# A nanobody against a terminal repeat-encoded protein

A tyrosine on an exposed strand of the target, a terminal repeat-encoded protein, offered a binder both an aromatic ring and an accessible backbone. Helices and loops completed the site. All structures here were predicted, and each verdict on binding was computed from them rather than measured.

Target sequence: MIKERITNILKRMTFEYFKVTEIDNNLPDMVEAEITNMITKQKHYIYFPYDMLERWYSYQNLKYNLVKEYILNNISEDYYSLKEDVWSNK

Starting nanobody: QVQLVESGGGLVQAGGSLRLSCAASGRTYYIKVMGWFRQAPGKEREFVAAIKLKSGTTYYADSVKGRFTISRDNAKNTVYLQMNSLKPEDTAVYYCAAQVNYFNVRDEENYFYWGQGTQVTVSS

Modelled complex:
């Protein structure tokens, strides 16, 4: 339910200069969204742990605008994020 | 999954120093923030310090500023807490924790992975 809810929000989410280019909902404890800057082609990986989503849902905050703001805030912190090896890799 | 393992705790005299380590293993590439929390007997767990792994930006509780330093060794997937000028009130179990996204670093509810804790005891 929570997995499907966040997945459906991400599938329909739009931005001016970014696009949700991949959603991985097969990780054991979270959903991963790949967000691509359509101008620079830089990719950002934003994570949604299920326990965080459960708290948002219980507080009635698992909504499109909160998810969008969360993504944009994380992109601004993640500067030039490629799914890079900050810690041992992938 | 990610596992966090703390080490370096122990008994130390007031005014002394101790360095805690937190080693991360598993799928560590999605860790964005590492933090330290502590819990003294009979008290709620409280924020101590955090570091954003990519930028190196650090955050401290007011009670430890100037005495504690958080640092990282990204090649070793390890975060350190250097604790100087220790006081008896620093006595606690210290927990390492990790966020997978950038969120308020001071709120323990935003940390998804936790270590099992290491005891620090500061004698007067």
């Amino acid at each position: 339910m929570i997995k499907e809810r966040i997945t459906n929000i991400l599938k329909r989410m739009t931005f001016e200069y970014f696009k949700v280019t991949e959603i991985d909902n097969n990780l054991p404890d979270m959903v991963e969204a790949e967000i691509t800057n359509m101008i620079t082609k830089q990719k950002h990986y934003i994570y949604f742990p299920y326990d965080m989503l459960e708290r948002w849902y219980s507080y009635q905050n698992l909504k499109y605008n909160l998810v969008k703001e969360y993504i944009l805030n994380n992109i601004s912190e993640d500067y030039y994020s490629l799914k890079e090896d900050v810690w041992s890799n992938k | 999954q990610v596992q966090l393992v703390e080490s370096g705790g122990g008994l130390v005299q007031a005014g002394g120093s101790l360095r805690l380590s937190c080693a991360a293993s598993g799928r560590t590439y999605y860790i964005k923030v590492m933090g330290w929390f502590r819990q003294a007997p009979g008290k709620e767990r409280e924020f101590v310090a955090a570091i954003k792994l990519k930028s190196g930006t650090t955050y401290y509780a007011d009670s430890v500023k100037g005495r504690f330093t958080i640092s990282r060794d990204n090649a070793k997937n390890t975060v350190y807490l250097q604790m100087n000028s220790l006081k008896p009130e620093d006595t606690a179990v210290y927990y390492c924790a990790a966020q997978v996204n950038y969120f308020n670093v001071r709120d323990e509810e935003n940390y998804f992975y936790w270590g099992q804790g290491t005891q620090v005891t500061v004698s007067s």

Numbering runs sequentially along each chain and follows no antibody scheme. Edited residues are always the binder's, and their contact partners are the target's.

## The strand face and neighboring helices

The first candidate combined Y30R in CDR1 with E109R and F112I in CDR3. Tyr30 had rested on target Met30 and Tyr47, the Glu109 backbone had hydrogen-bonded to Arg55, and Phe112 had covered Asp29, Met30, Pro49 and Asp51. It scored above the starting design, and all three edits were kept. In a shifted pose, Arg30 retained Tyr47, Arg109 retained the backbone bond, and Ile112 only grazed Met30 and Met52. These sparser contacts did not explain the gain.

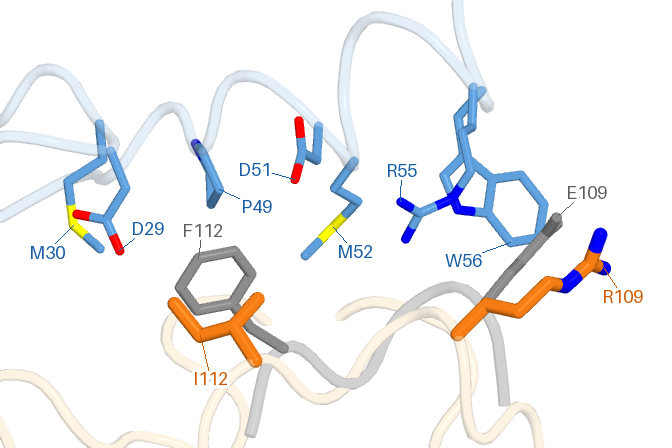
F112I and E109R, with old side chains in gray, new ones in orange, and target residues including Met30, Pro49 and Arg55 in blue. In every panel, a dashed line is a polar contact in that particular model; the text goes by what most predictions agree on, which may be fewer bonds.

Next came Y29H in CDR1 and F103N in CDR3. Tyr29 had brushed several target residues, while Phe103 had lain against Met52 and Tyr70. The predicted gain was large, and this became the best design so far. His29 remained peripheral, but Asn103 hydrogen-bonded to Tyr70, and the backbone of binder Tyr102 recovered a bond to target Asn74. An amide probably suited the tyrosine hydroxyl better than a phenyl ring did, although neither edit was tested alone.

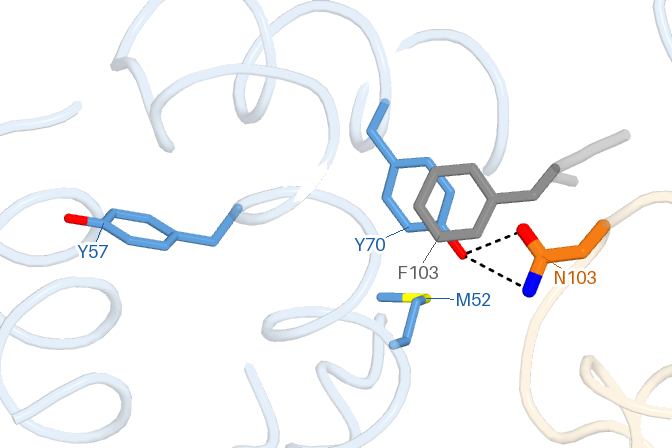
F103N beside target Met52, Tyr57 and Tyr70.

N101R and I112F both altered CDR3. Asn101 had bridged two target tyrosines, hydrogen-bonding to Tyr70 and the Tyr47 backbone, and Ile112 had settled against Pro49. The pair was predicted to destabilize the complex greatly and was dropped. No reliable pose emerged, so a poor fit of the long arginine could only be conjectured.

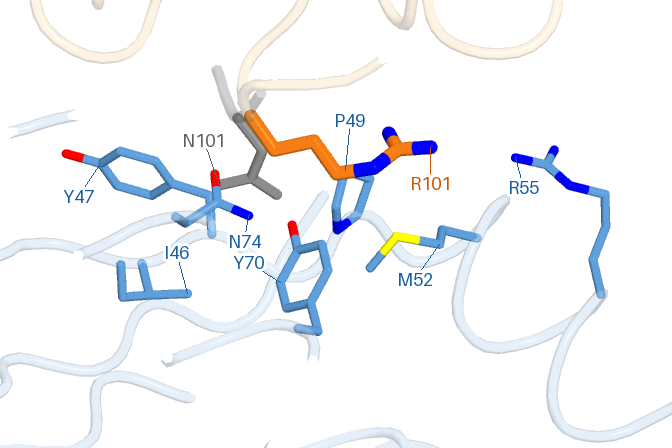
N101R with target Tyr47, Tyr70 and Asn74.

Another candidate paired N101Y with R109D, replacing the bridging asparagine and an arginine that lay against the like-charged target Arg55. It scored far below the best design so far. Tyr101 leaned on Pro49, Met52 and Tyr70 without either hydrogen bond, and binder Asn103 lost Tyr70. Asp109 bonded to Arg55 through its backbone. Any relief of charge repulsion was apparently outweighed by the broken polar network.

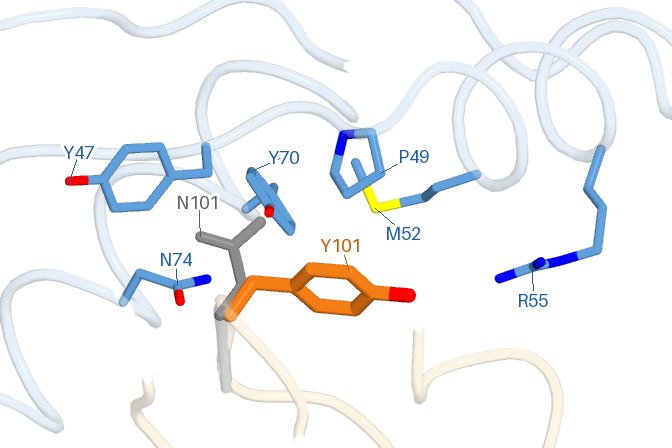
N101Y near target Tyr47, Met52 and Tyr70, with the old binder laid onto the new pose.

## The target loop and the tyrosine pair

S55D in CDR2 accompanied V100G and R106P in CDR3. Ser55 had skimmed target Ser81, Val100 had packed against Tyr47, and Arg106 had lacked a steady partner. A large predicted loss ruled the set out. The binder shifted, bringing Asp55 onto Ser81, while Gly100 scarcely reached Tyr45 and Tyr47 and Pro106 found no lasting contact. Lost valine packing, altered loop geometry or an added acid near target Asp78 could each have contributed.

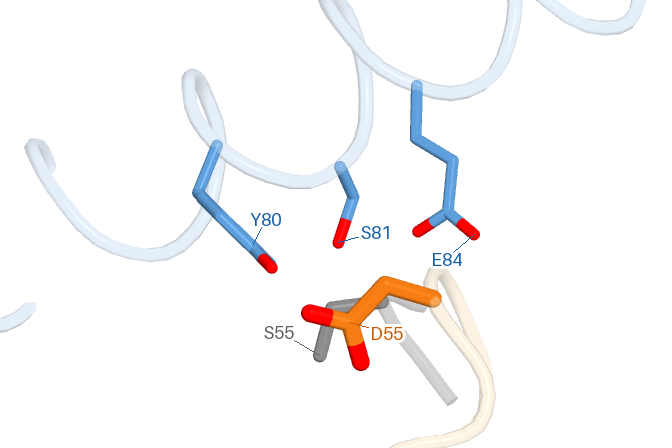
S55D near target Tyr80, Ser81 and Glu84.

S55H alone replaced the same serine at the fringe of target Ser81. The edit was computed to be favorable and was carried forward. His55 packed against Ser81 and hydrogen-bonded to the Asp78 backbone. As the pose adjusted, binder Tyr59 reached Glu84 and the Leu82 backbone. The imidazole seemed to supply a hydrogen-bond donor with the reach that serine lacked.

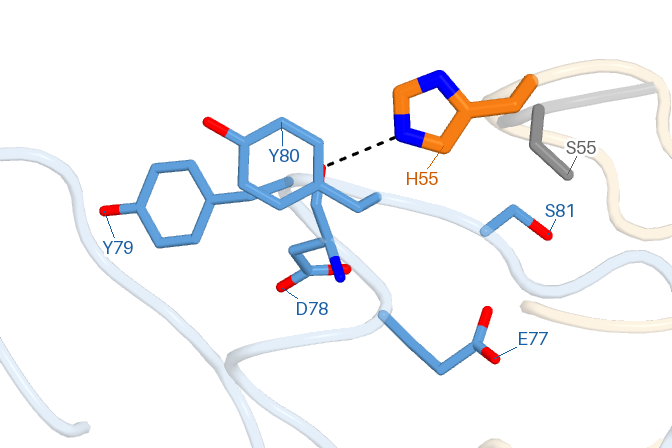
S55H alongside the target stretch from Glu77 to Ser81.

N101G removed the side chain that linked target Tyr47 and Tyr70. This candidate scored below the best design so far. Gly101 made only glancing contact with Tyr70 and Asn74, the pose moved, and binder Tyr59, Tyr102 and Asn103 each lost a hydrogen bond. As a lone edit, it suggested that the asparagine both bonded to the target and held other binder residues in register.

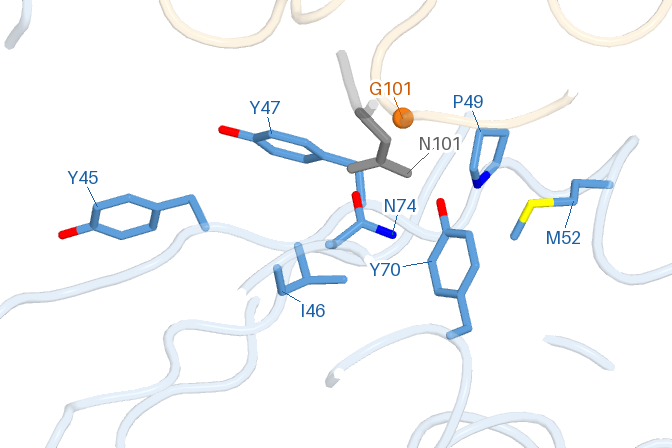
N101G among target Tyr47, Tyr70 and Asn74.

R30Y, H55S and N103F restored three starting residues. Arg30 had touched target Leu27 and Tyr47, His55 had engaged Asp78 and Ser81, and Asn103 had bonded to Tyr70. Together the reversions were computed to be strongly unfavorable. In a shifted pose, Tyr30 kept the same partners, but Ser55 and Phe103 made neither of their predecessors' hydrogen bonds. Those missing bonds were a plausible cause.

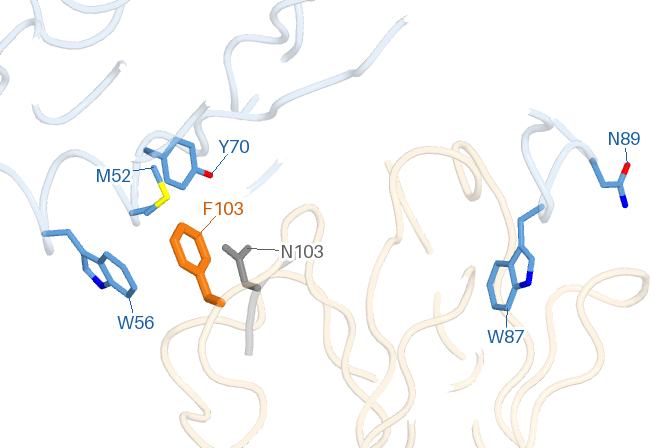
N103F near target Met52, Trp56 and Tyr70.

## Contacts along CDR2 and CDR3

N110Y exchanged a CDR3 asparagine that had hydrogen-bonded to target Arg55. The prediction was essentially unchanged, and the edit was not kept. Tyr110 hardly met Arg55, which implied that the original bond contributed little.

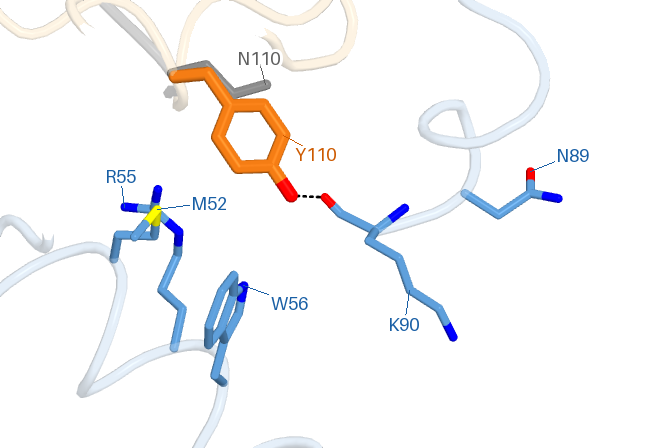
N110Y near target Arg55, Trp56 and Asn89.

In CDR2, Y59N shortened a residue that had bonded to the target's Leu82 backbone and lain along Lys83 and Glu84. The candidate scored about level with the best design so far, which stayed in place. Asn59 merely brushed Glu84, while binder Thr57 gained packing against Ser81. The tyrosine's contacts therefore appeared dispensable.

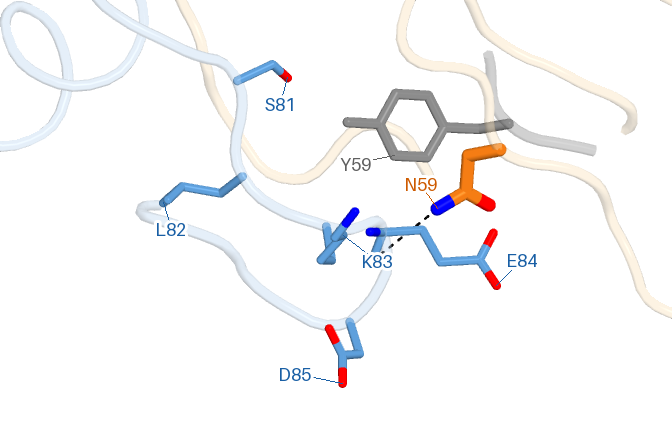
Y59N beside target Leu82, Lys83 and Glu84.

T57L and R109W replaced a threonine hydrogen-bonded to target Ser81 and an arginine whose backbone bonded to Arg55. The computed effect was neutral, and neither was retained. Leu57 packed against Ser81, perhaps offsetting the lost bond. Trp109 preserved the backbone bond, an interaction that evidently needed no particular side chain.

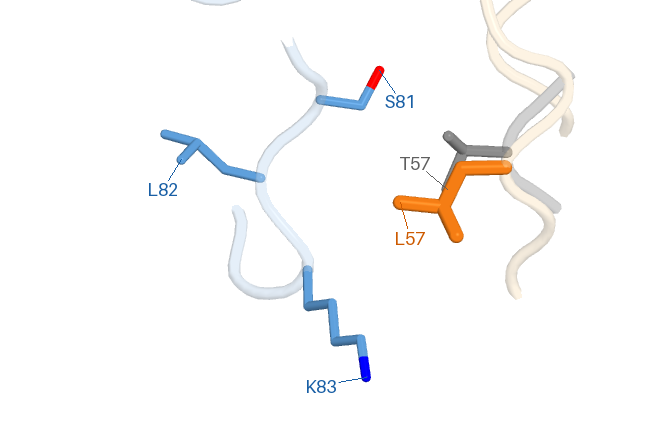
T57L beside target Ser81, Leu82 and Lys83.

N101S and I112V trimmed the bridge between the target tyrosines and the side chain resting on Pro49. The result was a large predicted loss. Val112 still met Pro49, whereas Ser101 touched Tyr70 without either hydrogen bond, and binder Asn103 lost its own bond to Tyr70. Serine, though polar, was probably too short to span the gap.

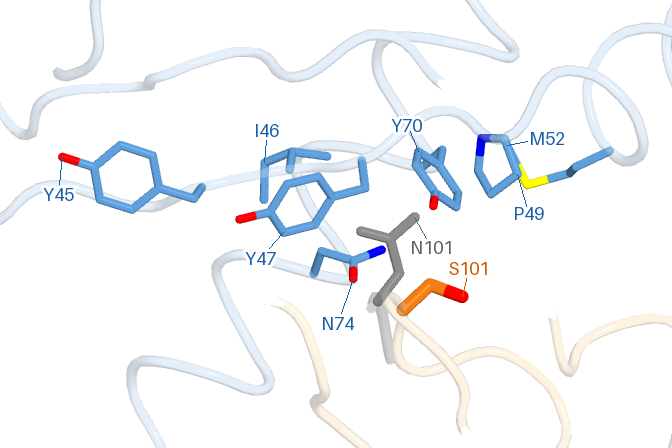
N101S among target Tyr47, Pro49 and Tyr70.

K54R was tried with N110F. Lys54 had bonded to the backbone of target Asp78, and Asn110 to Arg55. Predicted stability hardly moved, and the pair was set aside. Arg54 reproduced the lysine's contacts, as another long, basic donor might, while Phe110 traded Arg55 for packing against Asn89.

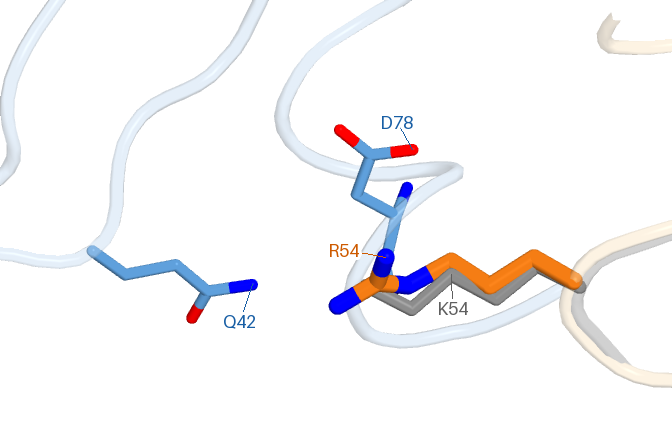
K54R with target Gln42 and Asp78.

N104Y enlarged a CDR3 residue that had lightly touched target Asp85 and Ser88. It brought neither a predicted gain nor a loss and was not adopted. Tyr104 rested against Trp87, but this added aromatic contact seemed to count for little.

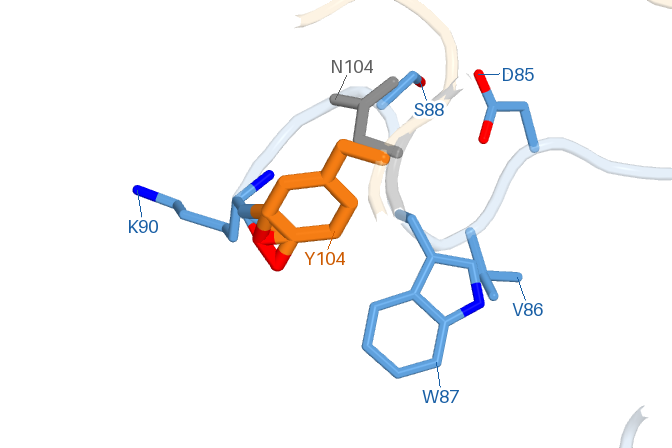
N104Y near target Asp85, Trp87 and Ser88.

## The target's exposed backbone

K32Q in CDR1 joined H55F and Y59F in CDR2. The old side chains had bonded to the target backbone at Tyr45, Asp78 and Leu82, respectively. This candidate scored far below the best design so far and could not be placed with confidence. Phenylalanine could supply neither CDR2 hydrogen bond, but because Tyr59 had been replaceable earlier, suspicion fell mainly on positions 32 and 55.

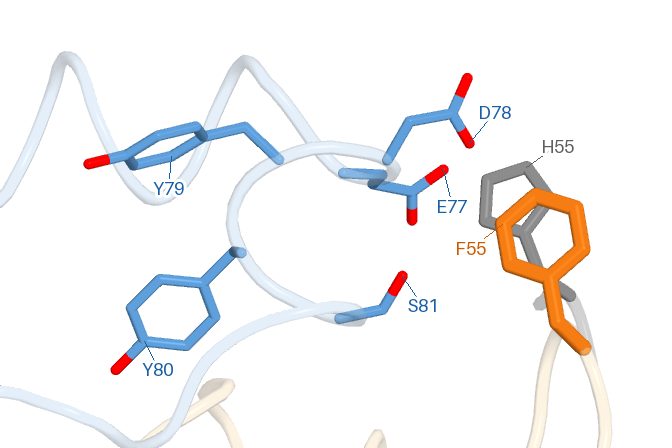
H55F with target Asp78, Tyr80 and Ser81.

K32M, T57F and V105Y changed residues that had, in turn, bonded to the target's Tyr45 backbone, bonded to Ser81 and grazed Asp85. They were predicted to destabilize the complex severely. The pose shifted, Met32 only skimmed Tyr47, and neither new aromatic residue found a steady partner. Binder His55 and Asn103 also lost hydrogen bonds. Removal of the lysine's donor group was one possible cause, and the bulk of Phe57 another.

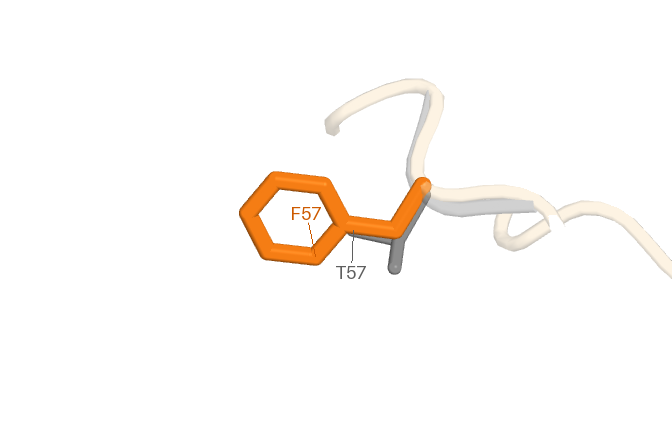
T57F, with the old binder laid onto the new pose and no target residue near enough to draw.

H55S, N101F and N110D replaced the residues bonded to the target's Asp78 backbone, the tyrosine pair and Arg55. The combination was computed to be highly unfavorable. In a shifted pose, Asp110 formed a salt bridge with Arg55, but Ser55 barely reached Ser81, and Phe101 lay on Pro49, Met52 and Tyr70. New packing and charge pairing apparently could not replace the lost bonds to the target backbone.

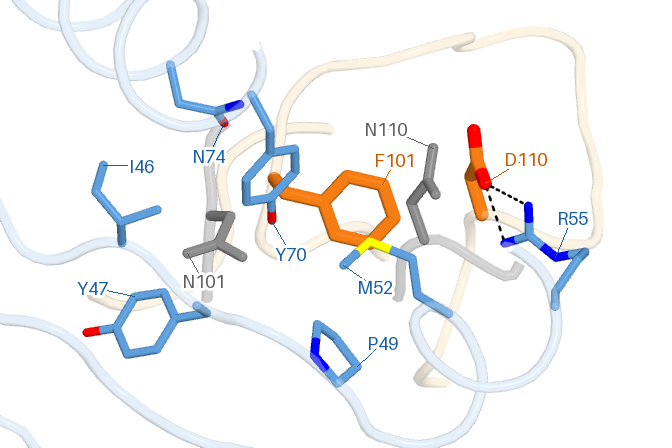
N101F and N110D near target Tyr47, Arg55 and Tyr70.

## The interface as a whole

The best design overall carried Y29H, Y30R, S55H, F103N, E109R and F112I. It scored far above the starting nanobody, and its interface was predicted with confidence.

Final sequence: QVQLVESGGGLVQAGGSLRLSCAASGRTHRIKVMGWFRQAPGKEREFVAAIKLKHGTTYYADSVKGRFTISRDNAKNTVYLQMNSLKPEDTAVYYCAAQVNYNNVRDERNYIYWGQGTQVTVSS

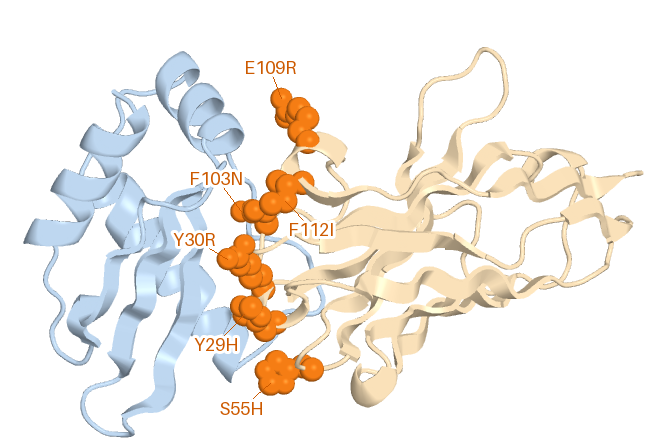
The final complex, with the target in pale blue, the binder in pale orange and side chains that differ from the start as orange spheres.

The predictions favored polar side chains of suitable length directed at the target's backbone and at its Tyr70. On the binder, the clearest cases were asparagine at 101, bridging target Tyr47 and Tyr70, and histidine at 55, reaching the Asp78 backbone. Asparagine at 103 and lysine at 32 were supported only by combined edits, as was the packing of Val100 against target Tyr47. Binder Lys52 and Tyr102 engaged target Glu77 and Asp78, respectively, but were never varied.

Binder positions 54, 57, 59, 104, 109 and 110 each tolerated at least one substitution without predicted benefit. The changes to avoid were shrinking or enlarging Asn101 and, less certainly, exchanging the hydrogen-bonding side chains at 32, 55 and 103 for hydrophobic ones.